# Editing a minibinder against a heme-binding protein from Pseudomonadota

The starting design was a 90-residue minibinder that laid its third strand alongside a strand of its target, a heme-binding protein from Pseudomonadota. Nothing was measured at the bench: all structures and outcomes here are computed predictions.

Target sequence: MNSGIPLADTRLSDPLSMATARLALDTALQYACNHGWRVSVAVLDGGGHLLAFGRSAGAPLHTIDLAQDKALTAVSFALPTADVGKRLRDAPDHVRQCLILRPRLVPMGGALPLHLGDRLVGAIGVSGASEEQDCDCATAGYDAITDNLQR

Starting binder: SSNDENITIEASISEKNGIPILRIDYRDKERGPILFIKQMPGPLNEEVLEEAVRDGARVVQRFYGLSEEEFQRIFERMLAKAREAWREFN

Predicted starting complex, target first:
């Protein structure tokens, strides 16, 4: 097991498994379906790798990129994207302008970082409904995998 | 489609609550795996399936920065797998 391989690289132990990512994705999609919302959902690992992506029938085309960009924003800041949005609203103009020039920064609600204890292990992002509804879908997905992440 | 042995593509079709679902497992040994799920409008036909596969191929293309030539190759491979899955689903 420890035959000379560096143990600092968490990608070798893979703290957010594909099975866990799938469960979060499936749960978020089902939550949207149960409410009649049409969304795209993206699950990223802690390094920003897209592990799983899913799309409701009829979700608008722009949601494909936006769900991924929300998830990337959440994992990059280790914050819900709604909170990134609050930070930008309260920031001085020069800070806000600097941040909005970043590619793929999406300061809109709908994404959550995923933690194993205190450790950031990924993010889930949702786009297609209102910001609040997108957050509800993301929360449903995160809640479904909480026991897996608490271990 | 056979010229990149680093890529494995598997597809399946299932149904949940009357909604057909396409699953594509895309595995690139160097870039890593992506799971793609598409809830498809029913009833299934060739056009619906092809559009769902195109979505999956575009997600992979965007994330990995694939050229249009690379996109076309993975799209054709994904579509072949999805058609196999559709025949087995029926």
């Amino acid at each position: 097991m420890n035959s000379g391989i560096p143990l600092a690289d968490t990608r070798l132990s893979d703290p957010l498994s594909m099975a866990t990512a799938r469960l979060a994705l499936d749960t978020a999609l089902q939550y949207a379906c149960n409410h009649g919302w049409r969304v795209s959902v993206a699950v990223l690992d802690g390094g920003g790798h897209l592990l799983a992506f899913g799309r409701s029938a009829g979700a608008p085309l722009h949601t494909i990129d936006l769900a991924q960009d929300k998830a990337l924003t959440a994992v990059s800041f280790a914050l819900p994207t709604a909170d990134v949005g609050k930070r930008l609203r309260d920031a001085p103009d020069h800070v806000r302008q600097c941040l909005i020039l970043r590619p793929r920064l999406v300061p809109m609600g709908g994404a959550l970082p995923l933690h194993l204890g205190d450790r950031l292990v990924g993010a889930i992002g949702v786009s297609g409904a209102s910001e609040e509804q997108d957050c509800d879908c993301a929360t449903a997905g995160y809640d479904a995998i909480t026991d897996n992440l608490q271990r | 489609s056979s010229n990149d042995e680093n890529i494995t593509i598997e597809a399946s079709i299932s149904e949940k609550n009357g909604i057909p679902i396409l699953r594509i497992d895309y595995r690139d040994k160097e870039r890593g795996p992506i799971l793609f799920i598409k809830q498809m409008p029913g009833p299934l036909n060739e056009e619906v399936l092809e559009e769902a596969v195109r979505d999956g191929a575009r997600v992979v293309q965007r994330f990995y920065g694939l050229s249009e030539e690379e996109f076309q190759r993975i799209f054709e491979r994904m579509l072949a797998k999805a058609r196999e899955a559709w025949r087995e689903f029926n």

Binder residues L35, I37 and Q39 formed backbone hydrogen bonds along target L51, F53, R55 and A57, while the L35 and I37 side chains leaned against a target helix. From the binder's second helix, D55 formed a salt bridge with target R55, and R62 paired with target D65 and D69. All replacements below were made in the binder.

## Round 1: N to V at position 17, I to Q at position 37

Together these replacements gave a large predicted loss. Binder I37 had rested against target L25 and L29; glutamine kept the strand pairing but lost that hydrophobic contact. Loop residue 17 gave up only a glancing touch on target Q30, so the polar side chain at 37 was the likelier cause, though it was not tested alone.

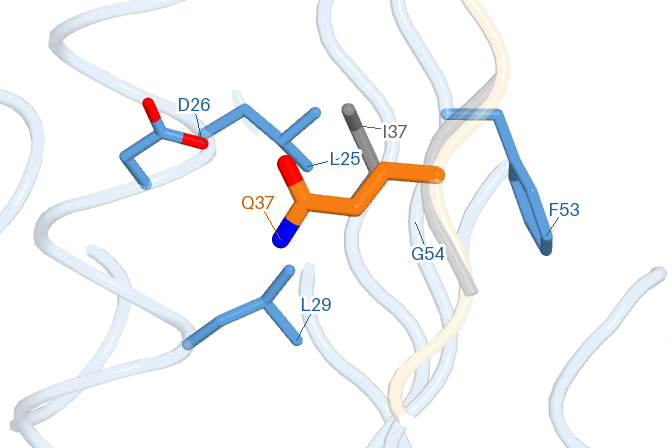
I to Q at position 37, with the old side chain gray, the new one orange, and target L25, D26, L29, F53 and G54 blue. Only one of the repeated predictions is pictured each time, with dashes for its possible hydrogen bonds; the text goes by what most predictions agree on, which may be fewer bonds.

## Round 2: L to K at position 35, K to E at position 38

Computed binding went down sharply. Binder L35 had fitted against target R22 and A52, whereas lysine lost A52 and brought a positive charge close to R22. Binder E38 only grazed target F53 and R55. This round alone could not separate the two effects.

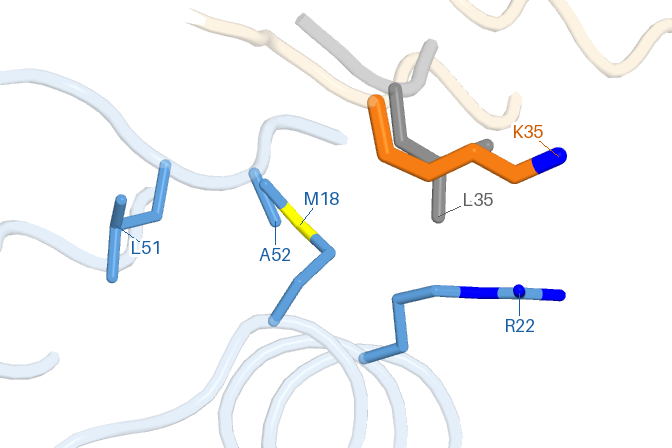
L to K at position 35, beside target M18, R22, L51 and A52.

## Round 3: D to N at position 55

This replacement was computed to be strongly unfavorable. Asparagine is about the size of aspartate but uncharged, and the salt bridge to target R55 faded to a faint touch. That suggested the charge itself mattered.

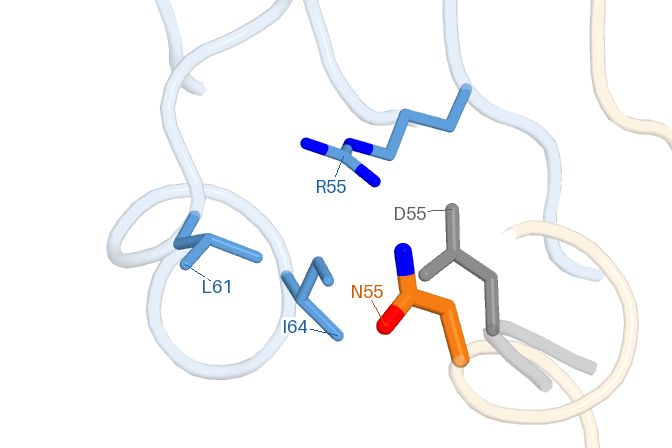
D to N at position 55, near target R55, L61 and I64.

## Round 4: K to E at position 38

Made alone, this replacement brought a predicted gain, and the variant displaced the starting design as the running best. Binder K38 had placed a positive charge beside target R55, and glutamate turned that likely repulsion into a salt bridge. Binder Q39 also gained a hydrogen bond to the backbone of target A57, and binder D55 settled against target I64. In hindsight, the loss in round 2 traced to lysine at position 35.

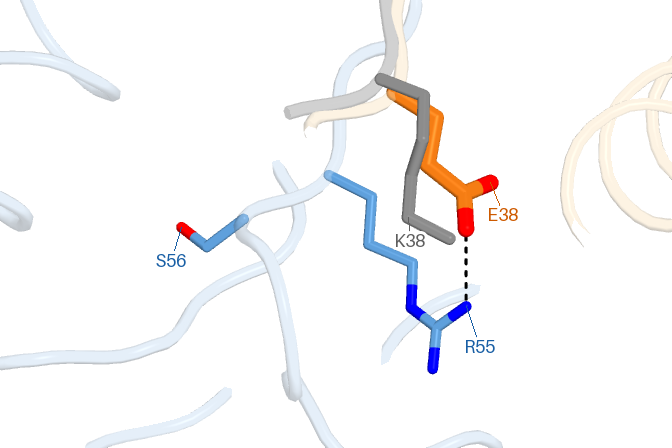
K to E at position 38, with target R55 and S56.

## Round 5: N to L at position 17, R to P at position 23

The pair produced a large predicted loss. Binder L17 and P23 made contact with target Q30 and R22, respectively, but binder K16 lost its hydrogen bond to Q30. Proline lacks a backbone NH and may have disturbed the binder's second strand, although neither replacement was isolated.

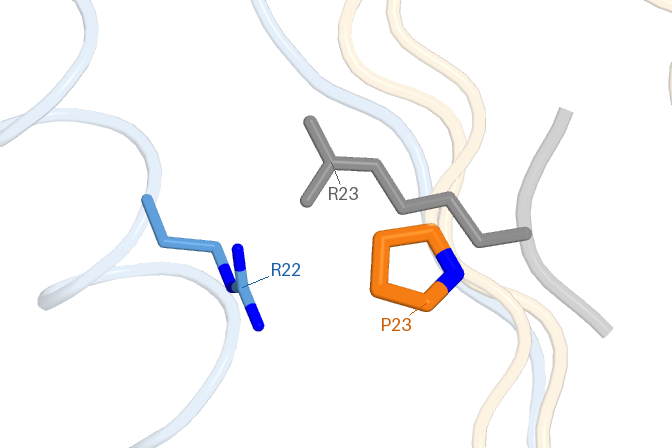
R to P at position 23, next to target R22.

## Round 6: I to A at position 34

Computed binding went down. Binder I34 had lain against target L50, which the short alanine scarcely reached. The binder shifted, with its L35 leaving target R22 for L50, so the bulk of isoleucine probably helped hold the strand in place.

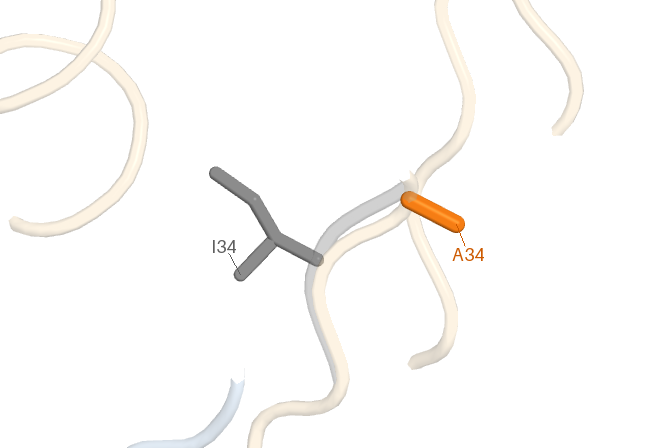
I to A at position 34, with the old binder overlaid on the new pose and no target residue near enough to draw.

## Round 7: R to Y at position 62

A large predicted loss followed. Tyrosine touched target I64 and hydrogen-bonded to target D65, but the salt bridges to D65 and D69 were gone. A neutral hydrogen bond was apparently a poor substitute for a positive charge at this acidic patch.

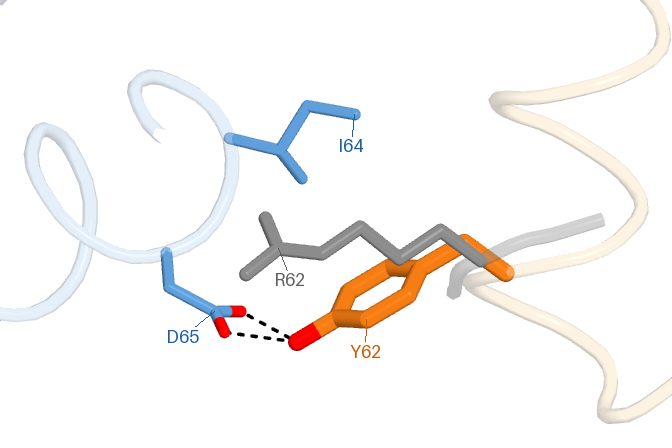
R to Y at position 62 near target I64 and D65, with the old binder overlaid on the new pose.

## Round 8: R to K at position 23

This was computed to be unfavorable. Binder R23 had sat near the like-charged target R22, while lysine made no lasting contact. The binder shifted, gaining a salt bridge from its D25 to target R22 but losing the fit of its I34 and L35 against target L50 and R22. The contacts did not explain why so mild a change moved it.

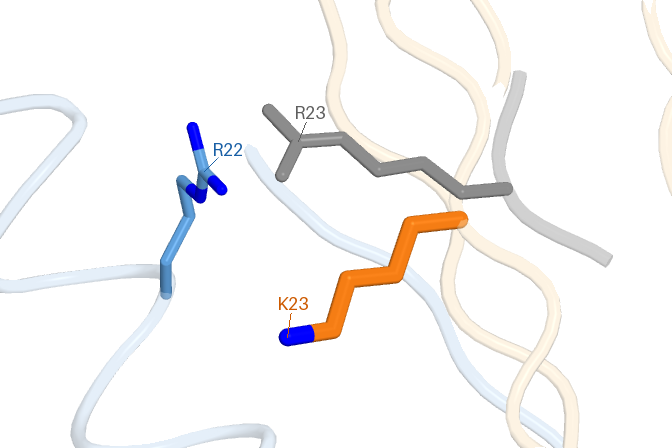
R to K at position 23, with target R22.

## Round 9: R to A at position 62

Computed binding fell steeply. Alanine offers neither the reach nor the charge to pair with target D65 and D69, and the binder could no longer be placed reliably. This was consistent with R62 serving as an anchor.

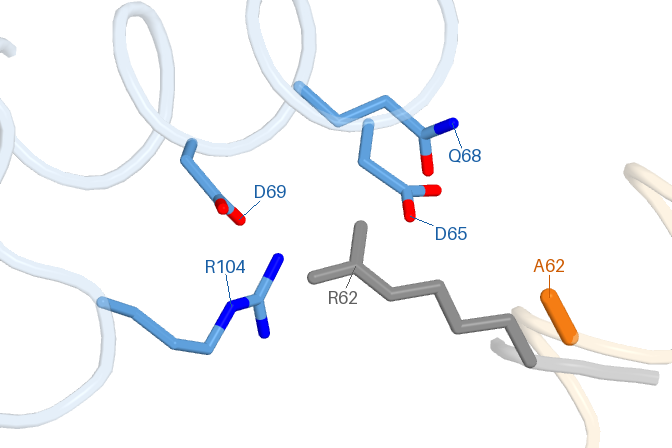
R to A at position 62, with target D65, Q68, D69 and R104.

## Round 10: P to V at position 33, F to I at position 63

The result was a predicted loss. Binder V33 only brushed target M18, where proline had rested, and residue 63 moved from target H49 and L50 to F53 and I64. The whole binder shifted, breaking the backbone hydrogen bond between its L35 and target L51. Either replacement could have been responsible.

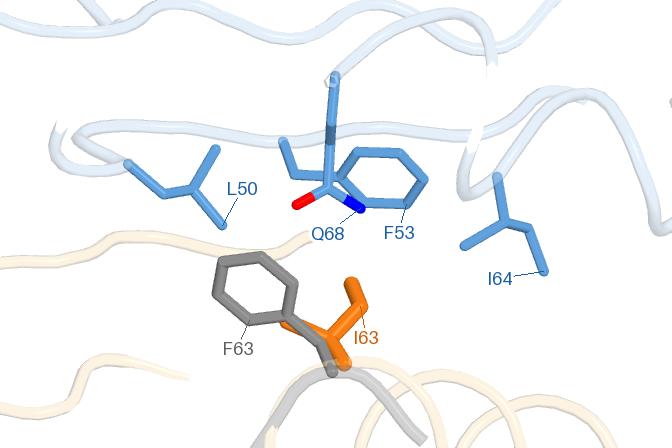
F to I at position 63 among target L50, F53, I64 and Q68, with the old binder overlaid on the new pose.

## Round 11: D to W at position 55, V to F at position 59

These replacements were computed to be highly unfavorable. Binder D55 had paired with target R55, and binder V59 had sat against target F53; the variant had no dependable placement. Losing the charge while crowding aromatic rings onto this helix face was a plausible cause.

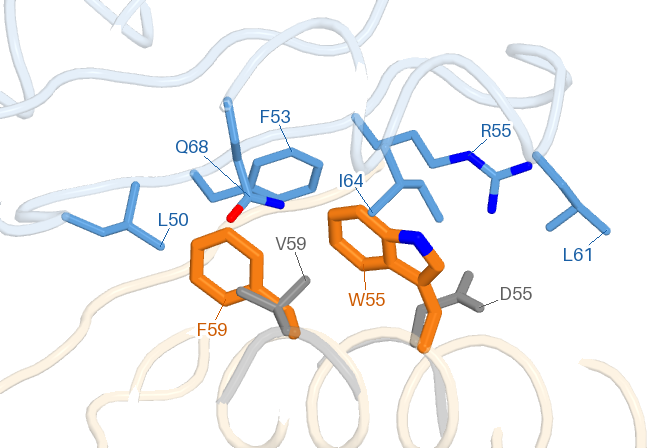
D to W at position 55 and V to F at position 59, overlaid on the earlier pose near target F53, R55, L61 and I64.

## Round 12: P to W at position 33, R to N at position 62

Computed binding went far down. Binder residue 33 left target M18, residue 62 lost its salt bridges, and the binder moved enough to separate its E38 from target R55. Given rounds 7 and 9, removing the arginine may have been sufficient.

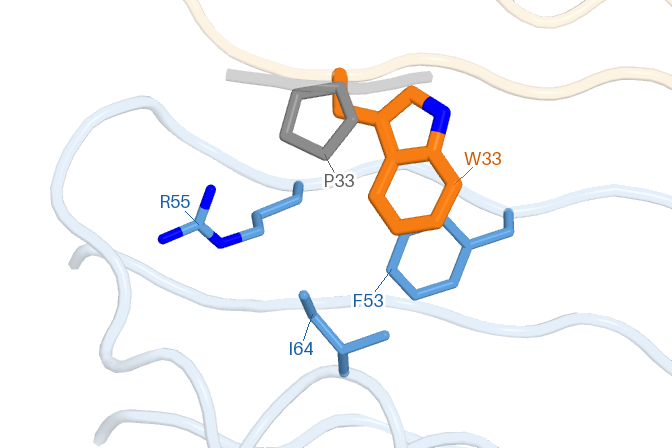
P to W at position 33 near target F53, R55 and I64, with the old binder overlaid on the new pose.

## Round 13: L to M at position 35, R to S at position 62

This combination gave a large predicted loss. Methionine preserved leucine's contacts with target R22 and A52, along with the strand pairing. Serine hardly reached target D65 and formed no salt bridge, making position 62 the stronger suspect.

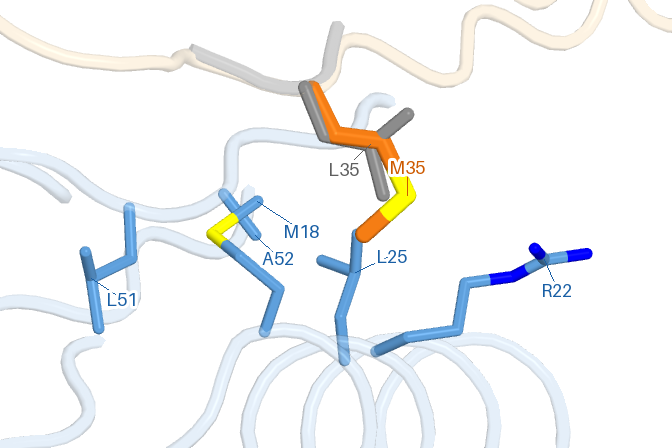
L to M at position 35, among target M18, R22, L25, L51 and A52.

## Round 14: Q to E at position 39, G to A at position 56

Computed binding went up, and both replacements joined E38 in the running best. Binder E39 now lay against target R55, giving up backbone pairing with target A57 while keeping another hydrogen bond to that backbone. Binder I37 regained contact with target L29, although binder E38 lost its salt bridge.

Binder A56, like the glycine before it, made no steady target contact. Alanine may have stabilized the helix, or the extra acid may have suited the surroundings of target R55; neither could be credited alone.

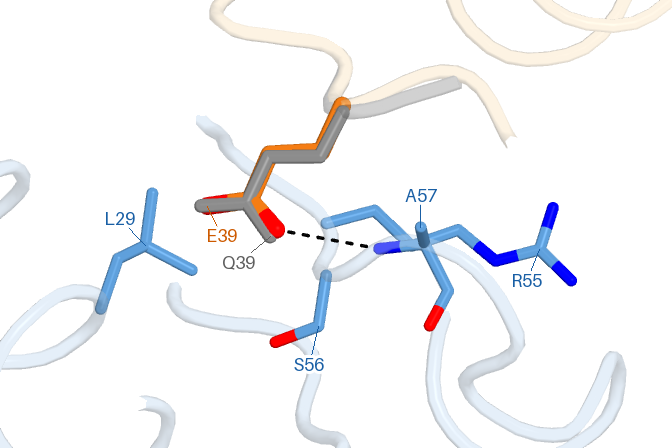
Q to E at position 39, with target L29, R55, S56 and A57.

## Round 15: N to T at position 17

The replacement was computed to be unfavorable. Threonine nestled against target Q30 and C33, where asparagine had only skimmed Q30, but binder K16 lost its hydrogen bond to Q30 and binder D55 left target I64. As in round 5, closer contact at position 17 may have come at the expense of K16.

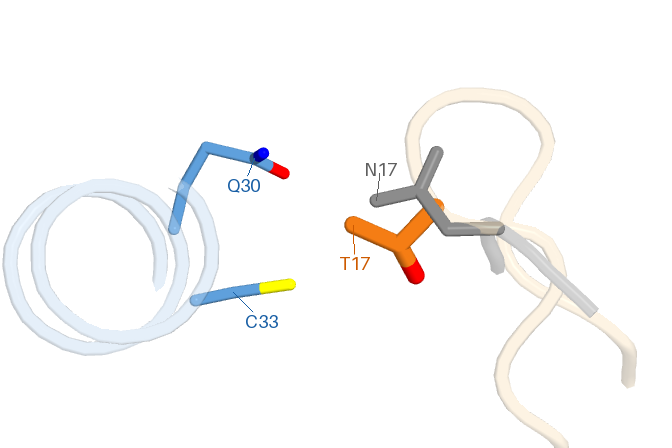
N to T at position 17, beside target Q30 and C33.

## Round 16: P to D at position 33, F to L at position 63

Computed binding dropped a long way. Binder D33 lost proline's contact with target M18. Binder F63 had spread across target L44, G48, H49 and L50, of which leucine kept only L50. Thinner contact at either position could have contributed, as could binder I37 parting from target L29.

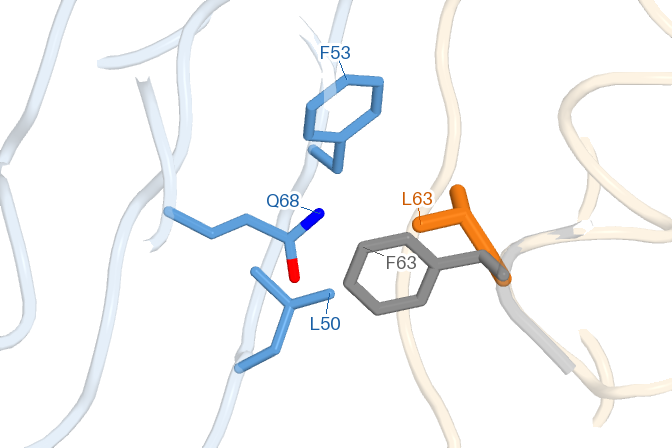
F to L at position 63 near target L50, F53 and Q68, with the old binder overlaid on the new pose.

## Round 17: R to S at position 23, F to E at position 63

The pair yielded a predicted gain and was carried into the running best. Serine removed the positive charge near target R22. Glutamate gave up the ring's broad contact but stayed against target L50 and hydrogen-bonded to its backbone. Either change might have helped, though rounds 5 and 8 showed that simply removing R23 did not guarantee a gain.

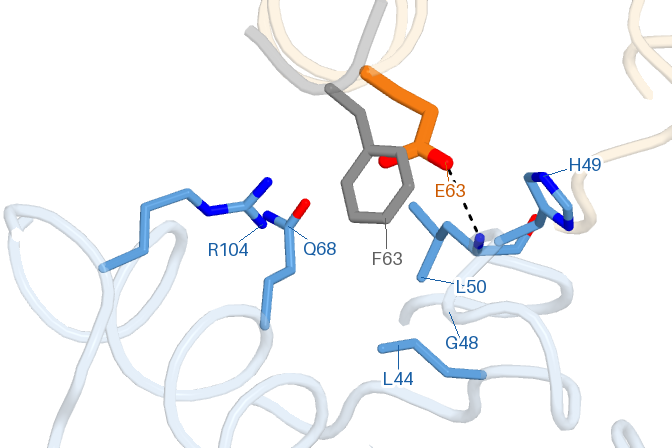
F to E at position 63, with target L44, G48, H49, L50, Q68 and R104.

## Round 18: E to K at position 38, R to L at position 62

This was computed to be very unfavorable. Binder E38 had by now only a faint touch on target R55, and lysine restored the like-charge pairing there. Leucine lost the salt bridges to target D65 and D69. Earlier rounds suggested that both replacements hurt.

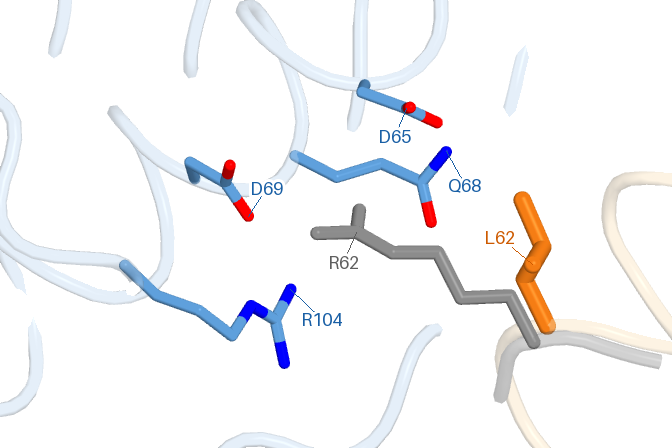
R to L at position 62, with target D65, Q68, D69 and R104.

## The final design

The best design overall came from round 17, with a confidently modelled interface and a large predicted gain over the start. It carried R to S at position 23, K to E at 38, Q to E at 39, G to A at 56 and F to E at 63.

Final binder: SSNDENITIEASISEKNGIPILSIDYRDKERGPILFIEEMPGPLNEEVLEEAVRDAARVVQREYGLSEEEFQRIFERMLAKAREAWREFN

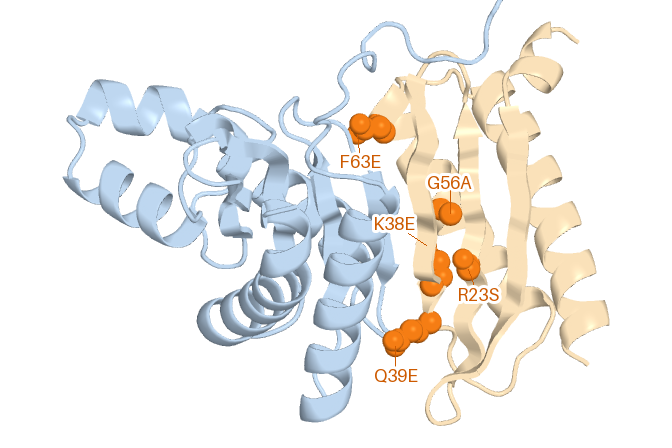
The final complex, with the target pale blue, the binder pale orange and the side chains changed from the start as orange spheres.

## What this target wants from a binder

The predictions favored a binder strand paired with target L51, F53 and R55 and carrying hydrophobic side chains: I34 against target L50, L35 against target R22 and A52, and I37 against target L25 and L29. On the binder helix they favored complementary charges, with aspartate at 55 facing target R55 and arginine at 62 facing target D65 and D69. Every variant lacking either charge suffered a large predicted loss.

At the binder's edges, glutamate was favored over lysine at 38, and the best design retained P33 and the hydrogen bond from K16 to target Q30. Binder S23 with E63, and E39 with A56, were supported only as pairs. The predictions argued against lysine at 35 or 38 beside the target's arginines, against shrinking I34 and, less certainly, against a polar residue at 37, proline at 23 or large aromatics at 55 and 59.